The target is the ribosomal processing cysteine protease Prp from a Clostridiales bacterium: MTKIKIFKNCDNIVGVECSGHTGYSNLGNDILCASLSSIVQACYLGLTRVLNIDAKLKRLDDDGYIKFELPKNIDETKLNQSQILFETLVESIKDLCKGYSKYISMEVIE

The starting binder is a 125-residue nanobody: EVQLVESGGGLVQPGGSLRLSCAASGFTVDDYAMAWFRQAPGKEREGVSGIYGGGLMLYYADSVKGRFTISSDNAKNTVYLQMNSLRPEDTAVYYCARNTGSSTYMNRVEYVDYWGKGTLVTVSS

In silico complex, binder last:
Amino acid sequence: MTKIKIFKNCDNIVGVECSGHTGYSNLGNDILCASLSSIVQACYLGLTRVLNIDAKLKRLDDDGYIKFELPKNIDETKLNQSQILFETLVESIKDLCKGYSKYISMEVIE
Amino acid sequence: EVQLVESGGGLVQPGGSLRLSCAASGFTVDDYAMAWFRQAPGKEREGVSGIYGGGLMLYYADSVKGRFTISSDNAKNTVYLQMNSLRPEDTAVYYCARNTGSSTYMNRVEYVDYWGKGTLVTVSS
């Protein structure tokens, strides 16, 4: 089961953590897990390469773990721009994982 | 017509349990972010818990985490709030709500488009 935590502070998403495996298809390629990994990584690339935000990354590929978070000193303009990327990620997860709540769950942490 | 009907409120002693139900009609509960809010006398309405997609996305206020459990039953089109280890501070009118915004705003009244009438929960010795 994949667990996704969406960290919020003062109405803003400030970080994402993904851990575990979906377990949806253990007999071969896990298309759900691969698709989820791709959209999560796209959000990280948007933060770092498009917005030039110095997001802190922790990654343990063997455990299916990734966490990234905004720096504490981020300016308001970049904070606001990052919300488009984070909210797109959340909506993308909801769309991708519709009907798969046995394998993937998200929790909003404030 | 969208309707939300809460039930299950009542008087209970501290440490007790109650299960609130929100029967929905006019839409499918799992297609929306559904939430429970509460309002104590003299206080603003606050988000308690939320659920989307039959548990795909969950929210709990810090004050209730570990004590309350939100769930849904798609066959009955009903959302539940199991409230355990109740405290006098949990005394409030509890409202079922449907949220139209991003699921990350399940605790925000400004994104609610339909409210139930509320059910009173009183925790008193």
């Amino acid at each position: 089961m994949t667990k996704i935590k969406i960290f919020k502070n003062c109405d803003n998403i400030v970080g994402v953590e993904c851990s575990g495996h979906t377990g949806y298809s253990n007999l071969g390629n896990d298309i759900l897990c691969a698709s989820l990994s791709s959209i999560v990584q796209a959000c990280y690339l948007g933060l770092t390469r498009v917005l030039n935000i110095d997001a802190k990354l922790k990654r343990l590929d063997d455990d299916g773990y990734i966490k990234f978070e905004l720096p504490k000193n981020i300016d308001e303009t970049k904070l606001n721009q990052s919300q488009i990327l984070f909210e797109t990620l959340v909506e993308s997860i909801k769309d991708l994982c519709k009907g798969y709540s046995k394998y993937i769950s998200m929790e909003v942490i404030e | 017509e969208v309707q939300l009907v809460e039930s299950g409120g009542g008087l209970v002693q501290p440490g007790g349990s109650l299960r609130l139900s929100c029967a929905a009609s006019g839409f499918t509960v799992d297609d929306y972010a559904m939430a429970w809010f509460r309002q104590a006398p003299g206080k603003e309405r606050e988000g308690v818990s939320g659920i989307y997609g039959g548990g795909l996305m969950l929210y709990y206020a810090d004050s209730v985490k570990g004590r309350f459990t939100i769930s849904s039953d798609n066959a009955k089109n009903t959302v539940y709030l199991q409230m355990n280890s109740l405290r006098p501070e949990d005394t409030a009118v509890y409202y079922c709500a449907r949220n139209t915004g991003s699921s990350t705003y399940m605790n925000r009244v400004e994104y609610v488009d339909y409210w139930g009438k509320g059910t009173l929960v009183t925790v008193s010795s």

Residues are numbered sequentially along each chain, without an antibody numbering scheme. All structures and outcomes here are computed predictions, and none comes from an assay.

The site comprises a helical face of the target from Glu87 to Cys97, a strand from Ile104 to Ile109, and nearby residues including Lys8, Asp11 and Glu110. In the binder's CDR2, Leu56 and Leu58 pair with that strand through backbone hydrogen bonds, while Tyr52, Leu56, Met57 and Tyr59 supply packing. CDR3 adds largely polar contacts, and framework Lys65 forms a salt bridge with target Glu107. Each round alters the best design so far, called the incumbent.

Round 1 changes binder Tyr52 to Asp and Arg108 to His, and the complex is predicted to form less readily. In the incumbent, Tyr52 lies against target Lys94, and Arg108 in CDR3 forms a salt bridge with target Asp11. The variant cannot be placed reliably, so its contacts are unknown. Asp offers little packing surface and His is shorter than Arg and mostly neutral, so either could be responsible. The starting design stays.

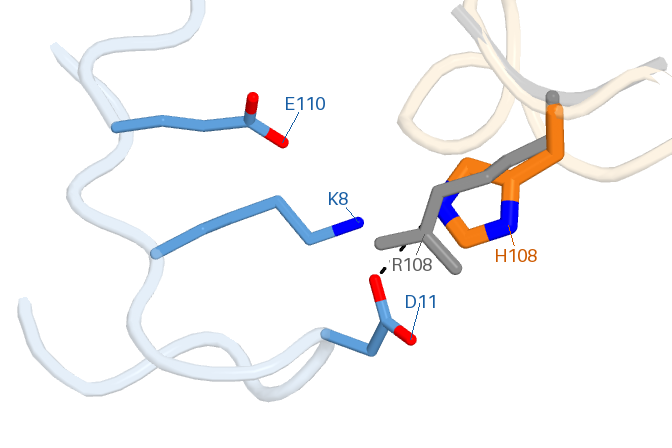
Binder Arg108 to His near target Lys8, Asp11 and Glu110, with the old side chain gray, the new one orange and target residues blue. These views use one predicted model apiece and draw its polar contacts as dashes; the text follows the consensus of the predictions, so the two can differ.

Round 2 changes binder Leu56 to Trp and Leu58 to Ile, and the model reports greatly impaired binding. Leu56 normally rests on target Cys97 and Ile104, while the Leu58 backbone bonds to target Met106 and Val108. No dependable arrangement emerges for the variant. A bulky indole might disturb the strand pairing, but the two changes cannot be separated here, and both are dropped.

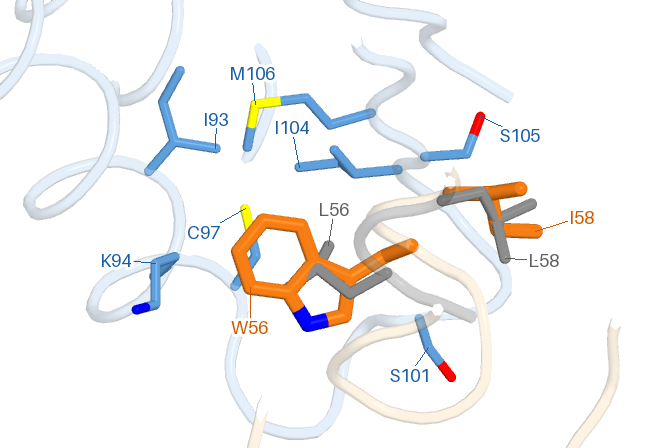
Binder Leu56 to Trp and Leu58 to Ile, with target residues including Cys97, Ile104 and Met106.

In round 3, predicted affinity for the binder's Leu56 to Val variant goes down. Its position on the target is uncertain. Val is still hydrophobic, but it is shorter and branches nearer the backbone, so it may fail to reach target Cys97 and Ile104. Leu56 stays.

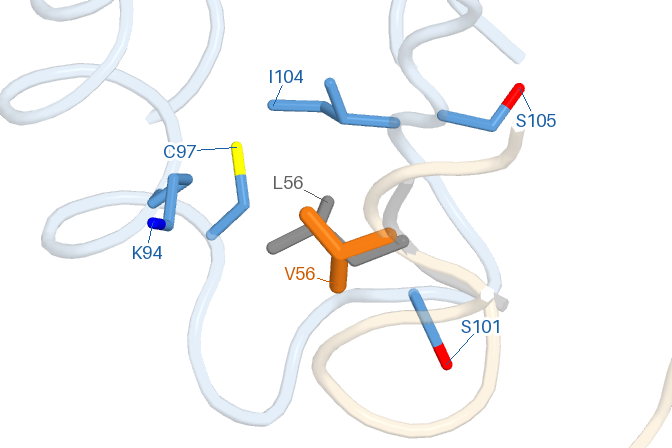
Binder Leu56 to Val beside target Lys94, Cys97 and Ile104.

Round 4 pairs binder Leu56 to Phe with Arg108 to Asn: computed binding goes down sharply. There is no trustworthy complex to inspect. Phe puts a rigid ring where Leu fits between helix and strand, and neutral Asn cannot reproduce the salt bridge to target Asp11. Both are plausible costs, and neither change is kept.

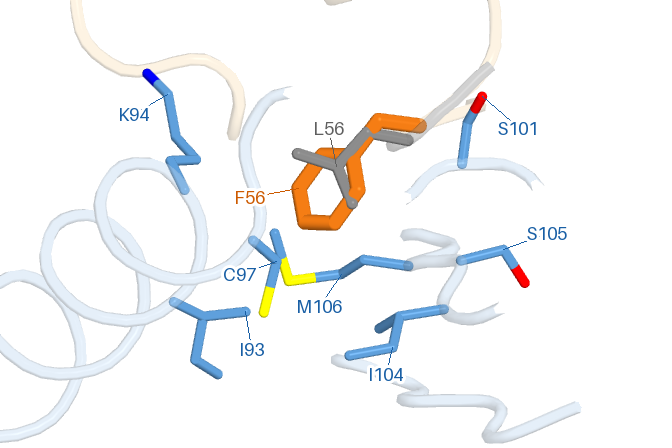
Binder Leu56 to Phe among target Ile93, Cys97, Ile104 and Met106.

Upon changing binder Asn99 to Ser and Val109 to Pro in round 5, the complex is predicted to form more readily. Neither CDR3 position makes a lasting contact with the target before or after, so contacts do not explain the gain. Proline restricts the backbone and might help shape the loop, though Ser99 could matter just as much. This variant becomes the incumbent.

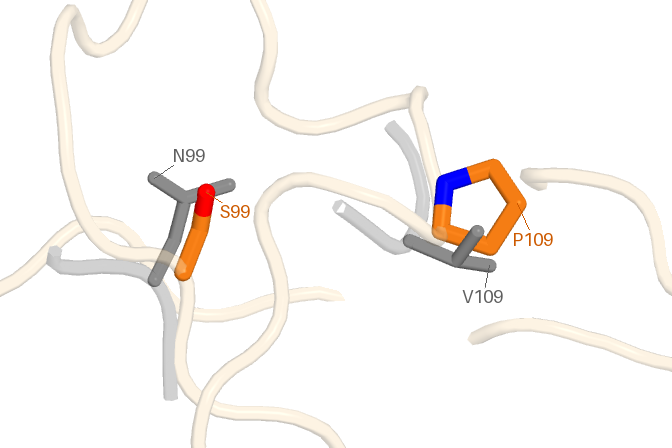
Binder Asn99 to Ser and Val109 to Pro, with no target residue near enough to draw.

Round 6 changes binder Gly54 to Ser, Gly55 to Asn and Leu56 to Gln, and modelled binding is severely impaired. In the incumbent's CDR2, the Gly54 backbone bonds to target Ser101, Gly55 grazes target Ser101 and Ser105, and Leu56 nestles against target Lys94, Cys97 and Ile104. The variant has no well-defined placement and is discarded. Replacing glycines may strain the turn, and Gln brings a polar amide to a largely nonpolar contact.

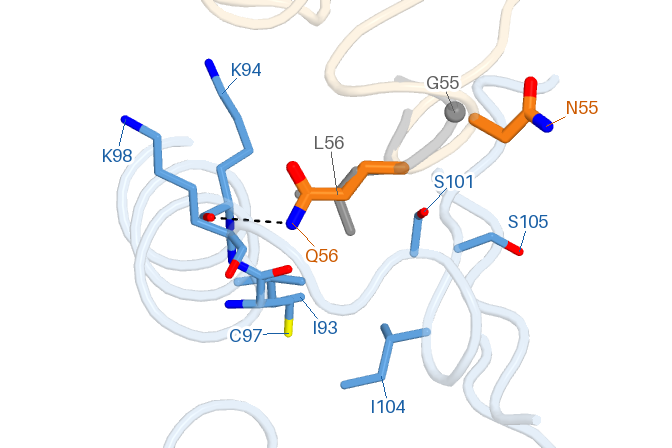
Binder Leu56 to Gln and Gly55 to Asn near target Cys97, Ser101, Ile104 and Ser105.

In round 7, with binder Gly53 to Gln, predicted affinity falls steeply. Gly53 only brushes target Ser101, yet without it the model cannot settle on a complex. This part of CDR2 may lack room for a long side chain, or need backbone angles that favor glycine. Gly53 is retained, a reminder that a residue with little contact can still matter.

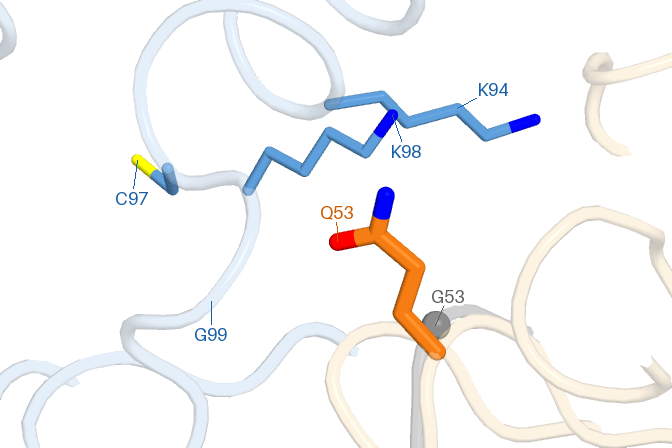
Binder Gly53 to Gln with target Lys94, Cys97, Lys98 and Gly99.

Round 8 tries binder Leu56 to Tyr: expected binding drops a long way. No reliable contacts can be assigned to Tyr. Its flat ring and polar hydroxyl probably fit poorly where Leu meets target Lys94, Cys97 and Ile104. The incumbent stands.

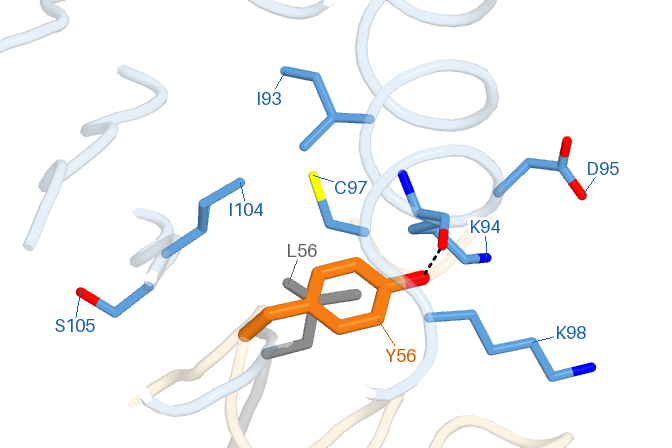
Binder Leu56 to Tyr near target Ile93, Lys94, Cys97 and Ile104.

Round 9 combines binder Gly55 to Asn, Leu58 to Phe and Thr104 to Phe, and the complex is predicted to form far less readily. In the incumbent, Thr104 of CDR3 bonds through its backbone to target Lys8, sits against that lysine and target Val90, and hydrogen-bonds to target Glu87. Phe is much larger and lacks a hydroxyl. That is one possible cause, but with three changes and an unresolved complex, none can be singled out. All are dropped.

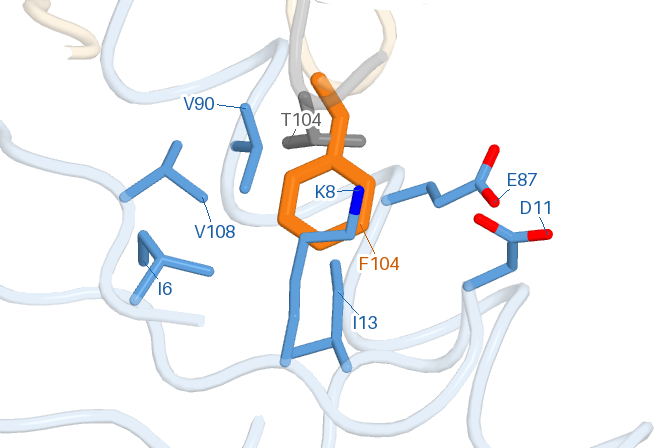
Binder Thr104 to Phe among target Lys8, Ile13, Glu87 and Val90.

For binder Thr104 to Asp in round 10, the model gives strongly impaired binding. It finds no convincing way to seat the variant. Asp would bring a negative charge near target Glu87 and remove a methyl group suited to target Val90. Together with the previous round, this suggests a preference for a small, uncharged residue, and Thr104 stays.

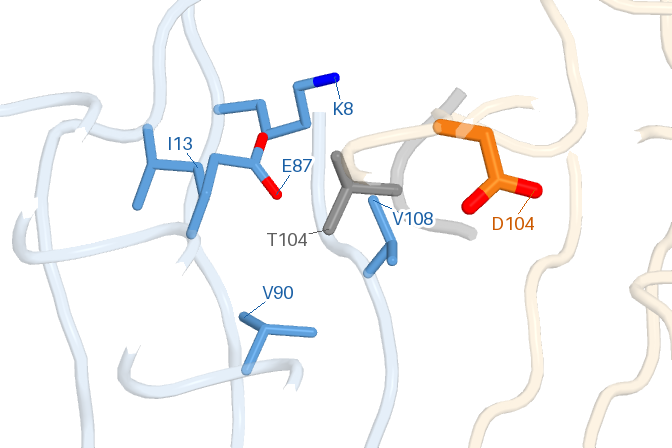
Binder Thr104 to Asp, overlaid on the earlier design's pose, with target Lys8, Glu87 and Val90.

Round 11 changes binder Tyr52 to Trp, Ser103 to Gly and Tyr105 to Phe, and predicted affinity goes far down. In the incumbent, Tyr52 and Ser103 both engage target Lys94, by packing and hydrogen bonding respectively, while Tyr105 bonds to the backbone of target Asp11. The variant's geometry is uncertain. Losing the CDR3 hydroxyls could cost those bonds, and Trp could crowd the lysine. The set is rejected.

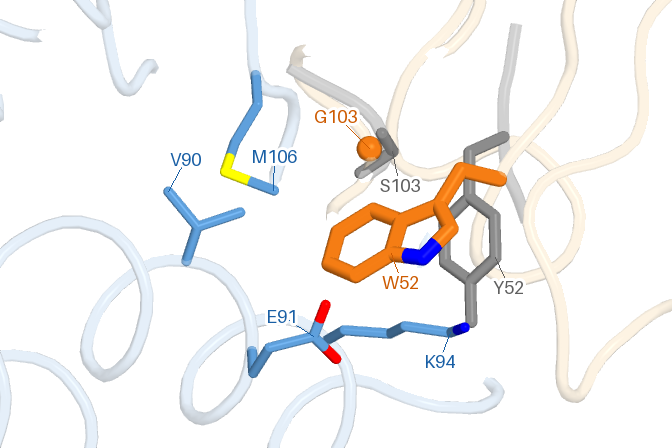
Binder Tyr52 to Trp and Ser103 to Gly with target Val90, Glu91, Lys94 and Met106.

Round 12 takes binder Leu56 to Trp alone: computed binding goes down heavily. The variant again lacks a credible placement and is set aside. Trp56 is thus enough to cause a large loss without the Ile58 of round 2, probably because it is too bulky for the space beside target Cys97. The effect of Ile58 itself remains unknown.

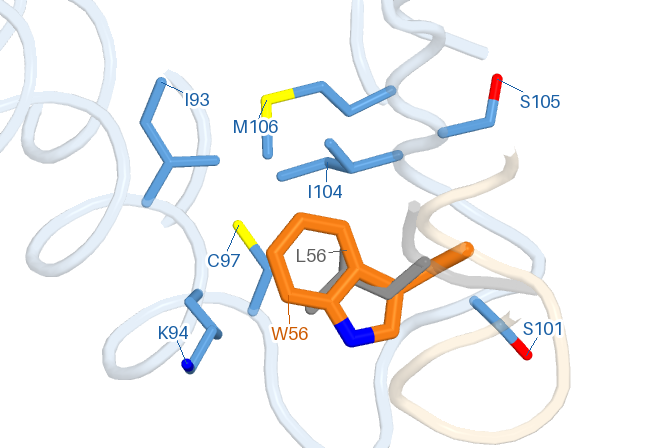
Binder Leu56 to Trp beside target Lys94, Cys97, Ile104 and Met106.

Upon changing binder Tyr52 to Ile in round 13, the complex is expected to form much less readily. The new contacts cannot be read with confidence. A tyrosine ring offers a broad face to the methylene chain of target Lys94, which branched Ile may be unable to match. Hydrophobicity alone seems insufficient, and Tyr52 remains.

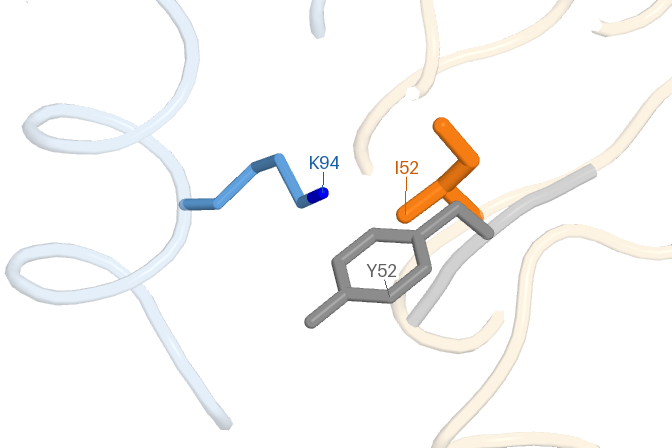
Binder Tyr52 to Ile, superimposed on the earlier design's pose, with target Lys94.

Round 14 changes binder Leu58 to Arg, and modelled binding is greatly impaired. Leu58 holds target Met106 and Val108 through backbone bonds, which Arg could also make in principle, so the old contacts do not explain the loss. The variant yields no reliable new ones. A long, charged side chain may unsettle the paired strands, and the change is discarded.

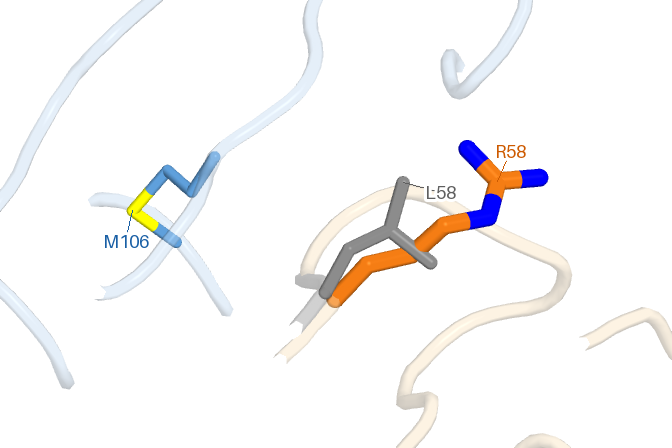
Binder Leu58 to Arg next to target Met106.

In round 15, predicted affinity for the binder's Glu110 to Gly variant goes up. Neither residue at this CDR3 position touches the target consistently, but binder Arg108 gains a salt bridge to the target's own Glu110. Removing a nearby negative charge may free the arginine to face the target, or glycine may let the loop adjust. Gly110 joins Ser99 and Pro109 in the incumbent.

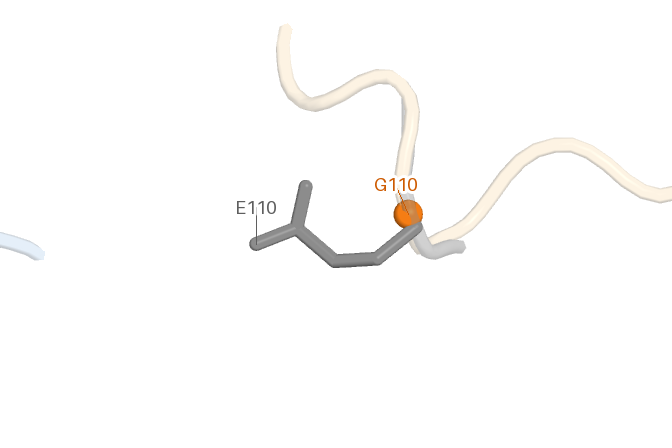
Binder Glu110 to Gly, with no target residue within drawing range.

Round 16 brings binder Leu58 to Phe, Ser102 to Leu and Tyr105 to Arg: computed binding goes up. Phe58 keeps the backbone pairing and adds packing against target Ser105, Met106 and Glu107. In CDR3, Leu102 trades a hydrogen bond to target Glu87 for packing against it, and Thr104 shifts some of its packing from target Lys8 to Glu87.

Binder Arg105, like the Tyr it replaces, lies against target Asp11 and bonds to its backbone. Its positive charge may suit that acidic residue, although it also sits close to the like charge of target Lys8. Broader packing plausibly outweighs this repulsion, but no single change can be credited. All three enter the incumbent.

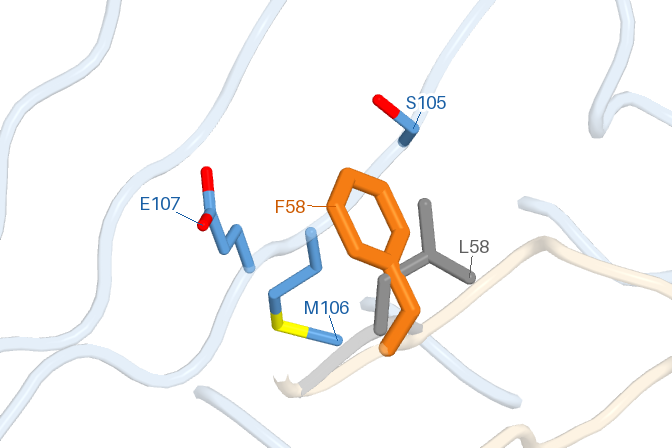
Binder Leu58 to Phe alongside target Ser105, Met106 and Glu107.

Round 17 changes binder Phe58 to Leu, Leu102 to Val and Arg105 to Asn, and the complex is predicted to form less readily. Leu58 preserves the backbone bonds but gives up the ring's packing on the strand. Val102 still meets target Glu87, though binder Thr104 no longer packs there. Asn105 leaves target Asp11 and bonds to target Lys8, while binder Tyr111 gains a bond to that aspartate. The new hydrogen bonds and relief of repulsion apparently do not repay what is lost, so the incumbent holds.

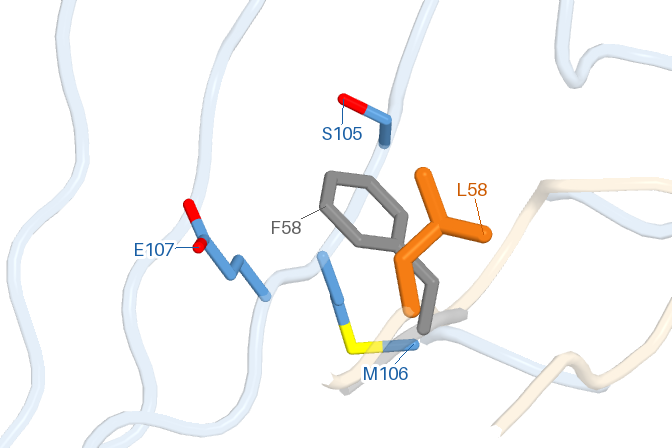
Binder Phe58 to Leu alongside target Ser105, Met106 and Glu107.

Round 18 changes binder Leu56 to Trp, Leu102 to Ser and Arg105 to Tyr, and the model reports severely impaired binding. Trp56 keeps the backbone bond to target Met106 and extends its packing beyond target Lys94 and Cys97 to Ile93, Ser101, Ser105 and Met106. Ser102 returns to hydrogen bonding with target Glu87, and Tyr105 touches target Asp11 without bonding to its backbone.

Elsewhere, binder Met57 loses its contact with target Val108, and binder Thr104 shifts packing from target Glu87 back to Lys8. Round 12 makes Trp56 the likeliest cause, although it is not isolated here. A side chain can touch more of the target in a design that fares worse. The variant is dropped.

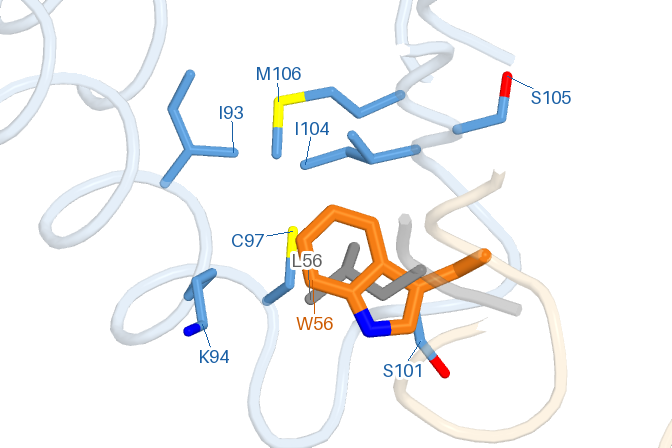
Binder Leu56 to Trp among target Ile93, Lys94, Cys97, Ser101, Ser105 and Met106.

The best design overall is the incumbent from round 16, carrying Leu58 to Phe, Asn99 to Ser, Ser102 to Leu, Tyr105 to Arg, Val109 to Pro and Glu110 to Gly. It is predicted to bind far better than the start, and its interface is modelled with confidence.

Its sequence is: EVQLVESGGGLVQPGGSLRLSCAASGFTVDDYAMAWFRQAPGKEREGVSGIYGGGLMFYYADSVKGRFTISSDNAKNTVYLQMNSLRPEDTAVYYCARSTGLSTRMNRPGYVDYWGKGTLVTVSS

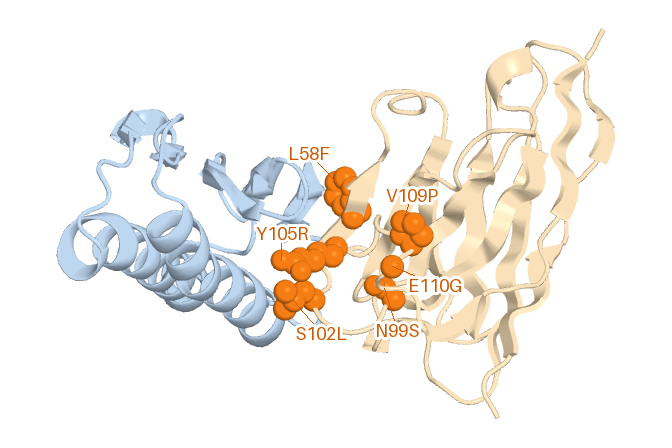
The whole final complex, with the target pale blue, the binder pale orange and side chains that differ from the start as orange spheres.

For this target, the predictions favor a CDR2 whose backbone pairs with the strand at target Met106 and Val108. On the binder, they favor Tyr52 against target Lys94, a medium-sized aliphatic Leu56 against target Cys97, and hydrophobic packing from Met57 and Tyr59. Phe58 adds coverage of the strand, although its benefit is seen only in combination.

In CDR3, the favored design has small hydroxyl residues, Ser103 and Thr104, bonding to target Lys94 and Glu87 respectively, with Leu102 packing alongside. Binder Arg105, Asn107 and Arg108 offer positive or polar groups to target Asp11 and Glu110, as framework Lys65 does to target Glu107. Binder Ser99 with Pro109, and Gly110, appear to help indirectly.

The predictions argue against smaller or aromatic replacements at binder position 56, and against Ile52, Gln53, Arg58 and Asp104. With less certainty, since these changes come only in groups, they also discourage a polar residue at 56, a bulky one at 104, and giving up Gly54, Gly55, Ser103 or the charge of Arg108.